Student: The target is a thioredoxin family protein from Streptomyces, possibly one domain of it: MKYASAVIEVNSVEQFSELLDTEPRLIVMFTATWCGPCRAIKPEFDRQSMEHGTVTFASVDIDRTPELARQFRIRQVPTFFAIVDGEQHDNFSGANWQRLDDMVHYLASH

The starting binder is a nanobody, numbered sequentially rather than by an antibody scheme: QVQLVESGGGLVQVGGSLRLSCVVSGSISDNYLIGWYRQAPGKRREMVADIFSDGLALYAGSVKGRFTISRDNAKKTSYLQMNNVKPEDTGVYYCRLIRSSRYWGQGTQVTVSS

A model of the two together, with the target as the first chain:
Amino acid sequence: MKYASAVIEVNSVEQFSELLDTEPRLIVMFTATWCGPCRAIKPEFDRQSMEHGTVTFASVDIDRTPELARQFRIRQVPTFFAIVDGEQHDNFSGANWQRLDDMVHYLASH
Amino acid sequence: QVQLVESGGGLVQVGGSLRLSCVVSGSISDNYLIGWYRQAPGKRREMVADIFSDGLALYAGSVKGRFTISRDNAKKTSYLQMNNVKPEDTGVYYCRLIRSSRYWGQGTQVTVSS
Repeated sequence: MKYASAVIEVNSVEQFSELLDTEPRLIVMFTATWCGPCRAIKPEFDRQSMEHGTVTFASVDIDRTPELARQFRIRQVPTFFAIVDGEQHDNFSGANWQRLDDMVHYLASH
Repeated sequence: QVQLVESGGGLVQVGGSLRLSCVVSGSISDNYLIGWYRQAPGKRREMVADIFSDGLALYAGSVKGRFTISRDNAKKTSYLQMNNVKPEDTGVYYCRLIRSSRYWGQGTQVTVSS
């Protein structure tokens, strides 16, 4: 069965700024369509977004919104950030489902 | 109670520079995000720049490369350095604590003249 997704696709710096303003627990995935590892972990990111309603899941395509990728100094994809109350708490790169699960549970418990 | 007070506005010629300040006072945690917004006559208030407590900054496309946001956490102050100003930069500039619409400053007027 194919899962629905609660992931918000971020298309501008202004949209991202609004999420920072409104969402107390935010996980952001920087991704690209050409990225094999991104495609591999995306279903897990989508699934987690449906299972953890207290955490806001967002994705940023580095080609569609390059200003965000540049301002966050993204050097590889996928890269994940955990943001709590507007502050960065953790980040990691690579399709690492254990680190993703740890990050999501961290956000859900805070 | 938290208060935000902007200062440094005024008249500036096209191509000139101006530095705005936002002083945060009152009882608040150290881990806040500061945003600068502006509102031109007849327009909606728009995002200009955000700065995280560690100094990472985000800029609206219209000001990128011309404006620089910074902060001094010891002084509880954020600065907006406006360089190479254009007529479209005219407006009232506000600061706010991100995640709280209750904490806006009164605004400071910036008028760009030719």

Where does it sit?

Tutor: On target helices carrying F16, S17, L20, D21, Q71 and F72, and the loop and strand from D85 to Q88. Every structure and outcome here is computed, and none is measured.

Student: What happens with binder swaps D to T at position 50 and A to M at 57?

Tutor: They are predicted to impair binding severely. In CDR2, D50 hydrogen-bonds to target S17, while A57 grazes target Q71. The mutant has no reliable placement, so its contacts are unknown.

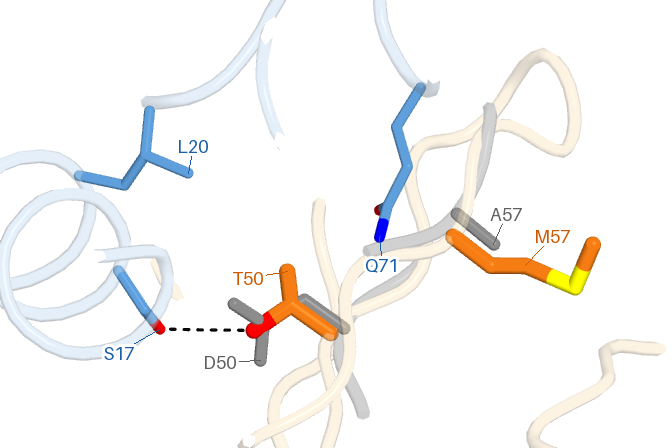
D to T at 50 and A to M at 57 near target S17, L20 and Q71, with old side chains gray, new ones orange and target residues blue. Throughout, dashed lines are the polar contacts of just the one model drawn; the text counts only contacts that most of the models share.

Student: And L to F at position 58, R to N at 96 and R to Q at 99?

Tutor: This mutant comes out far behind in the prediction, with no settled pose. CDR2's L58 packs against target F16, Q71 and F72. The CDR3 arginines form salt bridges to target D21 and D85 respectively, which neutral amides cannot.

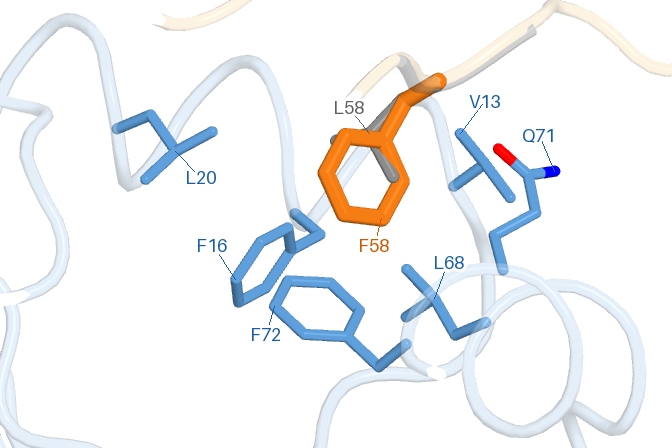
L to F at 58, overlaid near target F16, Q71 and F72.

Student: What about I to G at position 98 and S to D at 101?

Tutor: These CDR3 swaps are predicted to be very damaging, leaving the pose uncertain. I98 rests on target L20 and D21, while S101 has no lasting contact. Glycine may leave that surface uncovered.

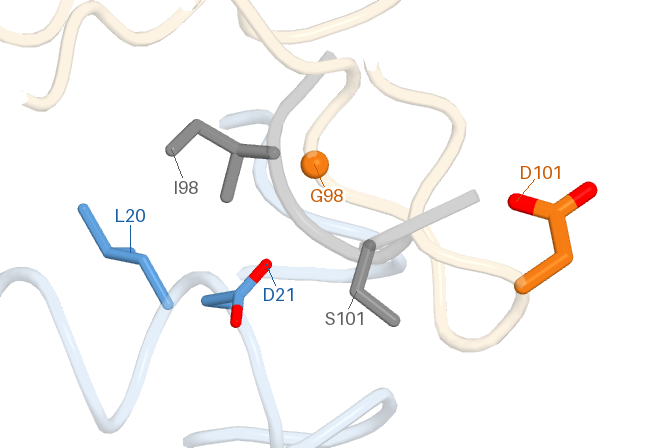
I to G at 98 and S to D at 101, with target L20 and D21.

Student: S to H at position 53 and R to I at 99?

Tutor: The pair is predicted to diminish binding sharply. CDR2's S53 hydrogen-bonds to target E87, and isoleucine cannot keep R99's salt bridge. Without a dependable pose, the cause stays open.

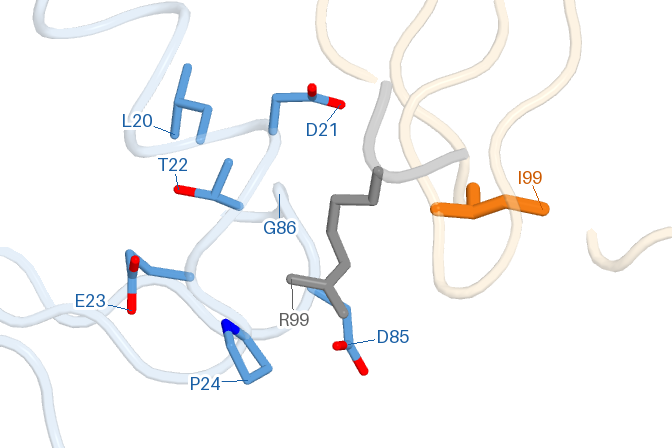
R to I at 99, overlaid near target D21, P24 and D85.

Student: Y to H at position 32, L to G at 58 and R to S at 99?

Tutor: The mutant is predicted to bind much more weakly, and its placement is unclear. CDR1's Y32 only brushes target E87, so losing the leucine's packing or the arginine's charge seems likelier to matter.

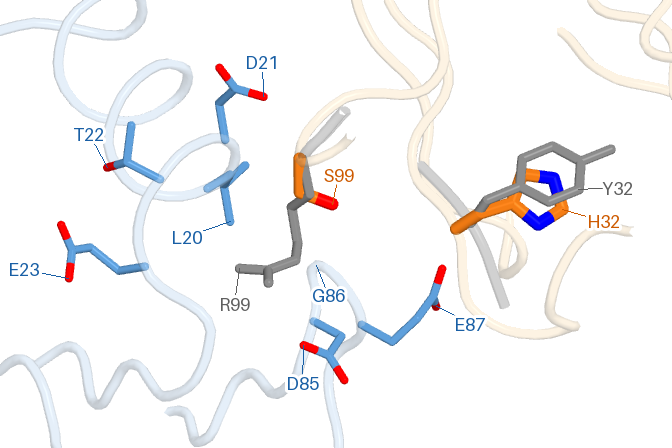
R to S at 99 and Y to H at 32, overlaid near target D21, D85 and E87.

Student: N to K at position 31, L to S at 56 and Y to F at 59?

Tutor: Together they are predicted to impair binding greatly, with no convincing pose. CDR1's N31 lies against target E87. In CDR2, L56 covers target F72, and Y59's backbone bonds to target Q71. Small, polar serine probably covers an aromatic ring poorly.

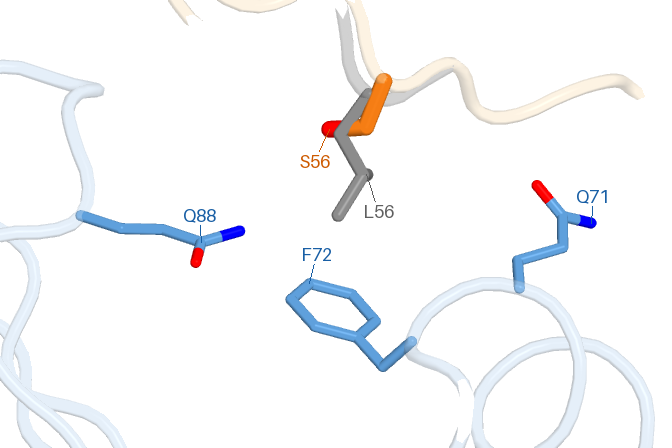
L to S at 56, overlaid near target Q71, F72 and Q88.

Student: How about L to M at position 58 and I to R at 98?

Tutor: These fall far behind in the prediction, without a clear pose. Both original residues pack on hydrophobic parts of the target. Methionine is more flexible, and arginine brings charge near target L20; either could disturb the fit.

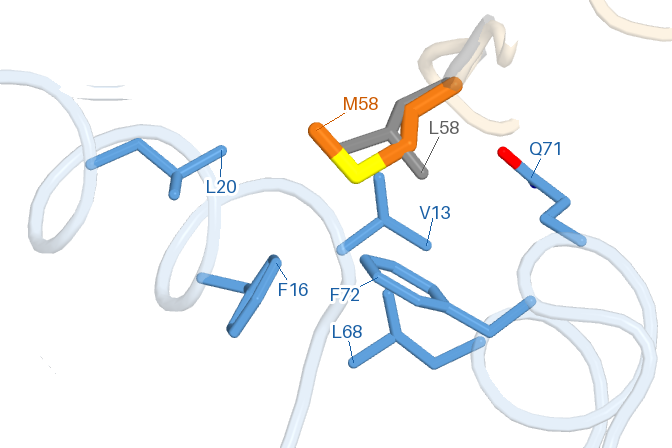
L to M at 58, with target F16, Q71 and F72.

Student: D to M at position 50 and A to V at 57?

Tutor: They are predicted to diminish binding. M50 packs on target S17 but loses the hydrogen bond, and V57 still just grazes target Q71. New backbone bonds, from binder Y32 to target E87 and binder L58 to target Q71, apparently don't compensate.

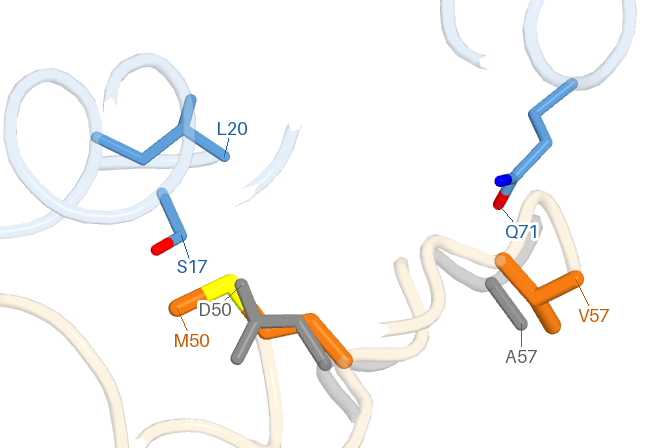
D to M at 50 and A to V at 57, with target S17, L20 and Q71.

Student: L to N at position 33 and I to L at 98?

Tutor: The combination is predicted to be highly damaging, with no trustworthy pose. CDR1's L33 sits on target L20 and G86. Asparagine may be too polar there, and leucine's different branching may not replace I98.

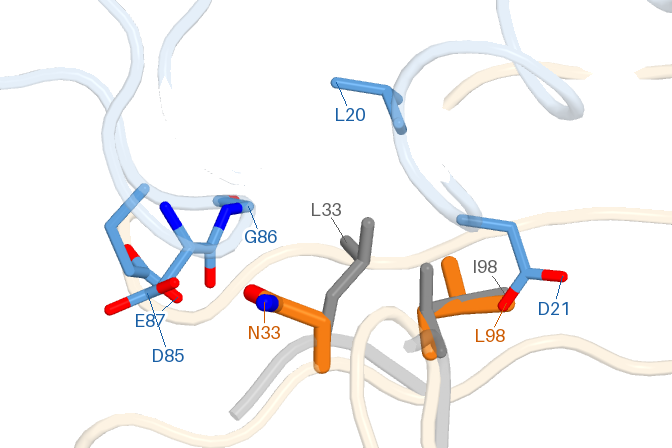
L to N at 33 and I to L at 98, overlaid near target L20, D21 and G86.

Student: N to H at position 31 and D to S at 50?

Tutor: This mutant is predicted to bind more weakly. H31 keeps the packing on target E87, but S50 hardly reaches target S17. The hydrogen bond is lost again, suggesting aspartate's reach and acceptor oxygens matter.

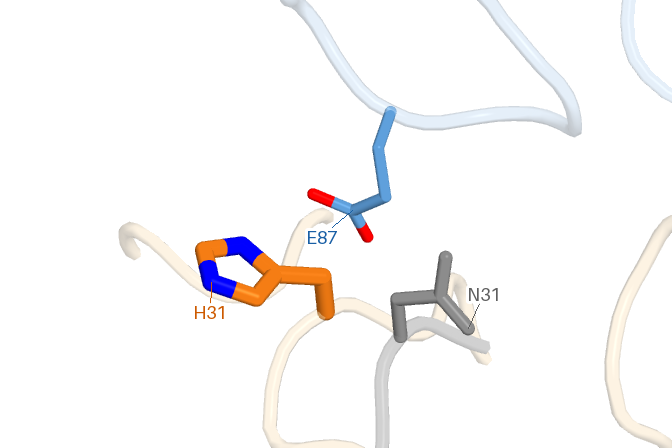
N to H at 31, beside target E87.

Student: L to W at position 33 and S to Y at 53?

Tutor: They come out far behind in the prediction, and the pose is unresolved. Large rings might crowd L33's place on target L20 and G86, or S53's beside target E87.

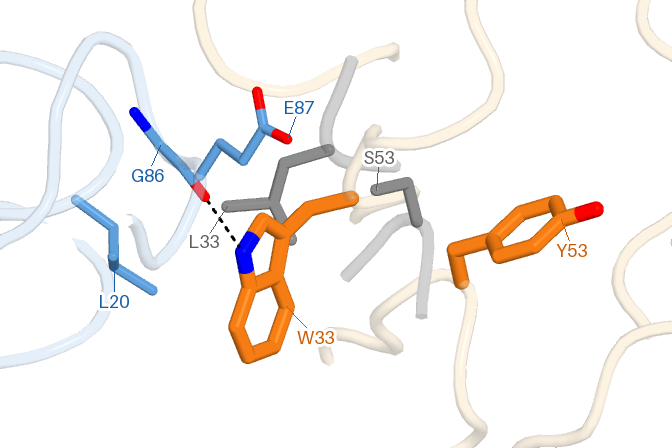
L to W at 33 and S to Y at 53, with target L20, G86 and E87.

Student: L to R at position 58 and R to H at 99?

Tutor: These are predicted to impair binding heavily, leaving no firm placement. Arginine would put charge against target F16 and F72, while shorter, mostly neutral histidine is unlikely to keep the bridge to target D85.

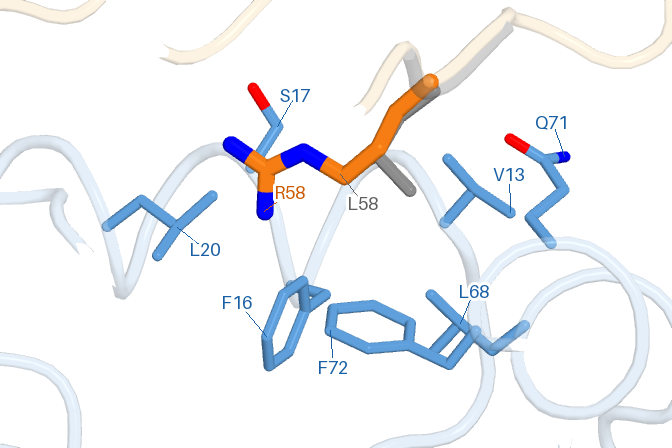
L to R at 58, overlaid near target F16, Q71 and F72.

Student: F to N at position 52 and L to D at 56?

Tutor: Much weaker binding is predicted, with the pose in doubt. CDR2's F52 packs on target L20, G86 and E87, and L56 on target F72. Polar replacements probably strip away that hydrophobic cover.

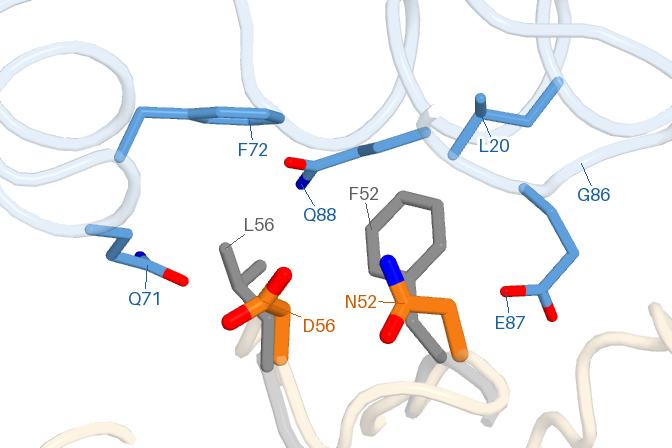
F to N at 52 and L to D at 56, overlaid near target L20, F72 and E87.

Student: S to G at position 53 and D to N at 54?

Tutor: This pair is predicted to improve binding and becomes the baseline. G53 gives up the hydrogen bonds to target E87, while N54 newly brushes target Q88. Binder R99 gains packing on target L20 and a bond to target D21's backbone. Removing negative charge near this acidic surface may help, as may glycine's flexibility.

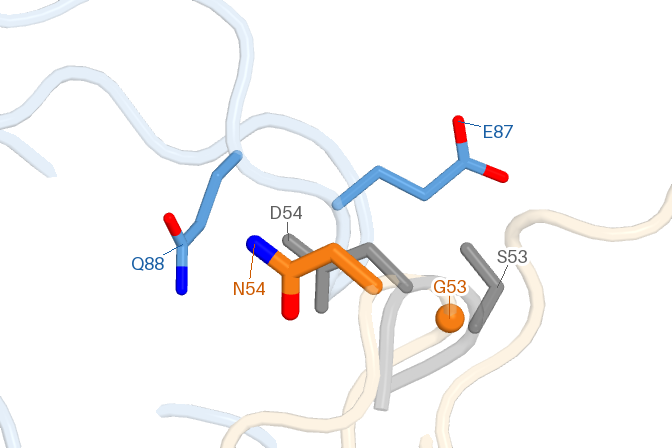
S to G at 53 and D to N at 54, with target E87 and Q88.

Student: R to G at position 99 and S to R at 100?

Tutor: They are predicted to boost binding, and both carry forward. G99 loses the packing and the bridge to target D85, but retains its backbone bond to target D21. Position 100, previously without steady contact, now packs on D85 and forms a salt bridge with target E87. Unlike earlier swaps at 99, this one comes with a neighbouring arginine, which may compensate.

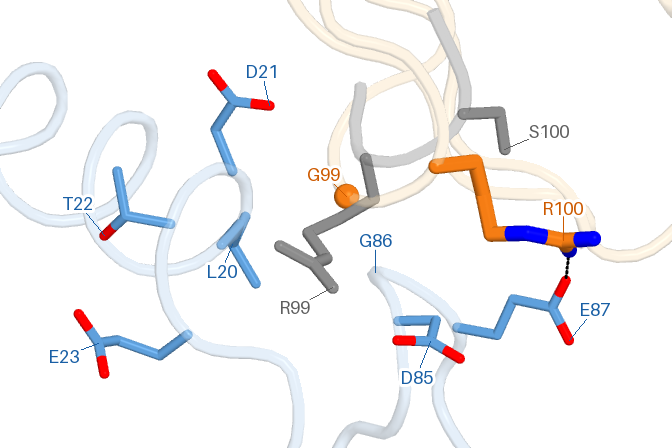
R to G at 99 and S to R at 100, with target D21, D85 and E87.

Student: L to R at position 56 and R to Y at 102?

Tutor: The mutant comes out far behind the baseline in the prediction, with no credible pose. Charge replaces the leucine on target F72, and tyrosine cannot maintain the salt bridge that CDR3's R102 makes with target D21.

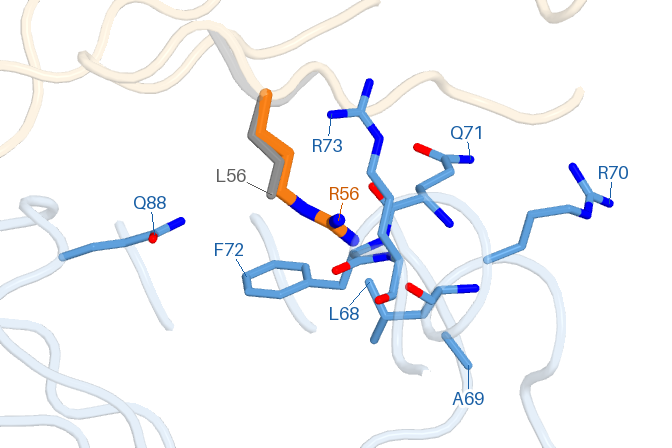
L to R at 56, overlaid near target R70, F72 and R73.

Student: A to L at position 57 and L to N at 58?

Tutor: They are predicted to be severely damaging, and the placement is unreliable. A57 has little contact to lose, so polar asparagine against target F16 and F72 is the likelier cause.

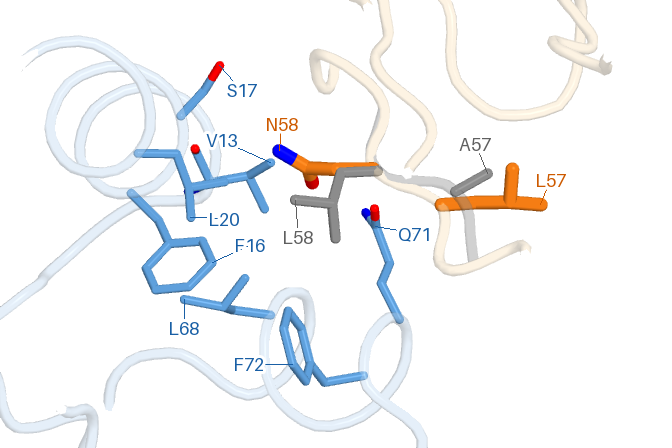
L to N at 58 and A to L at 57, overlaid near target F16, Q71 and F72.

Student: S to N at position 29, Y to I at 59 and I to V at 98?

Tutor: The trio is predicted to be advantageous and becomes the baseline. CDR1's N29 still skims target E87, I59 keeps the backbone bond to target Q71, and V98 still packs on target L20 and D21. These unchanged contacts don't explain the gain.

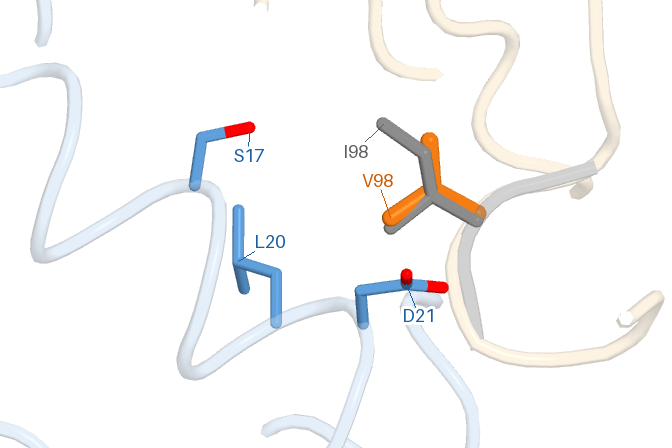
I to V at 98, with target S17, L20 and D21.

Student: Which design is best overall?

Tutor: That last mutant, which has a confidently modelled interface and comes out far ahead of the start in the prediction: QVQLVESGGGLVQVGGSLRLSCVVSGSINDNYLIGWYRQAPGKRREMVADIFGNGLALIAGSVKGRFTISRDNAKKTSYLQMNNVKPEDTGVYYCRLVGRSRYWGQGTQVTVSS

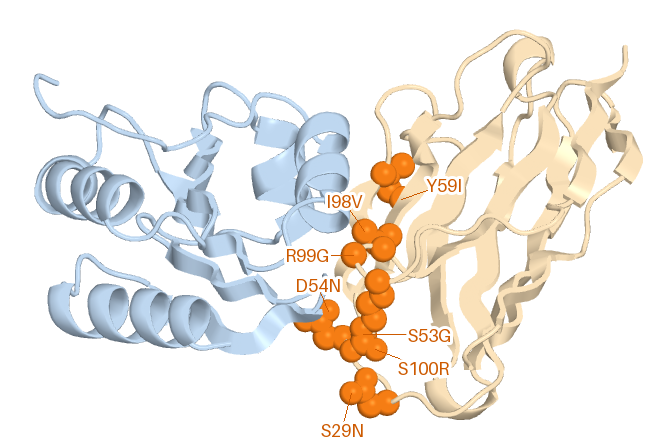
The final complex, target pale blue and binder pale orange, with side chains that differ from the start as orange spheres.

Student: What does this target want from a binder?

Tutor: The predictions favor hydrophobic cover for target F16, L20 and F72, from binder L33, F52, L56, L58 and a beta-branched residue at 98. Around it, they favor D50 hydrogen-bonding to target S17, N54 to target Q88, and backbone bonds from 59 and 99 to target Q71 and D21. Positive side chains suit the acidic rim: binder R96, R100 and K64 pair with target D21, E87 and E67.

They disfavor polar or charged residues in the hydrophobic patch, any tested replacement of L58 or D50, rings at 33 or 53, and losing a CDR3 arginine without another nearby. Since the swaps always come in groups, each single-position preference remains an inference.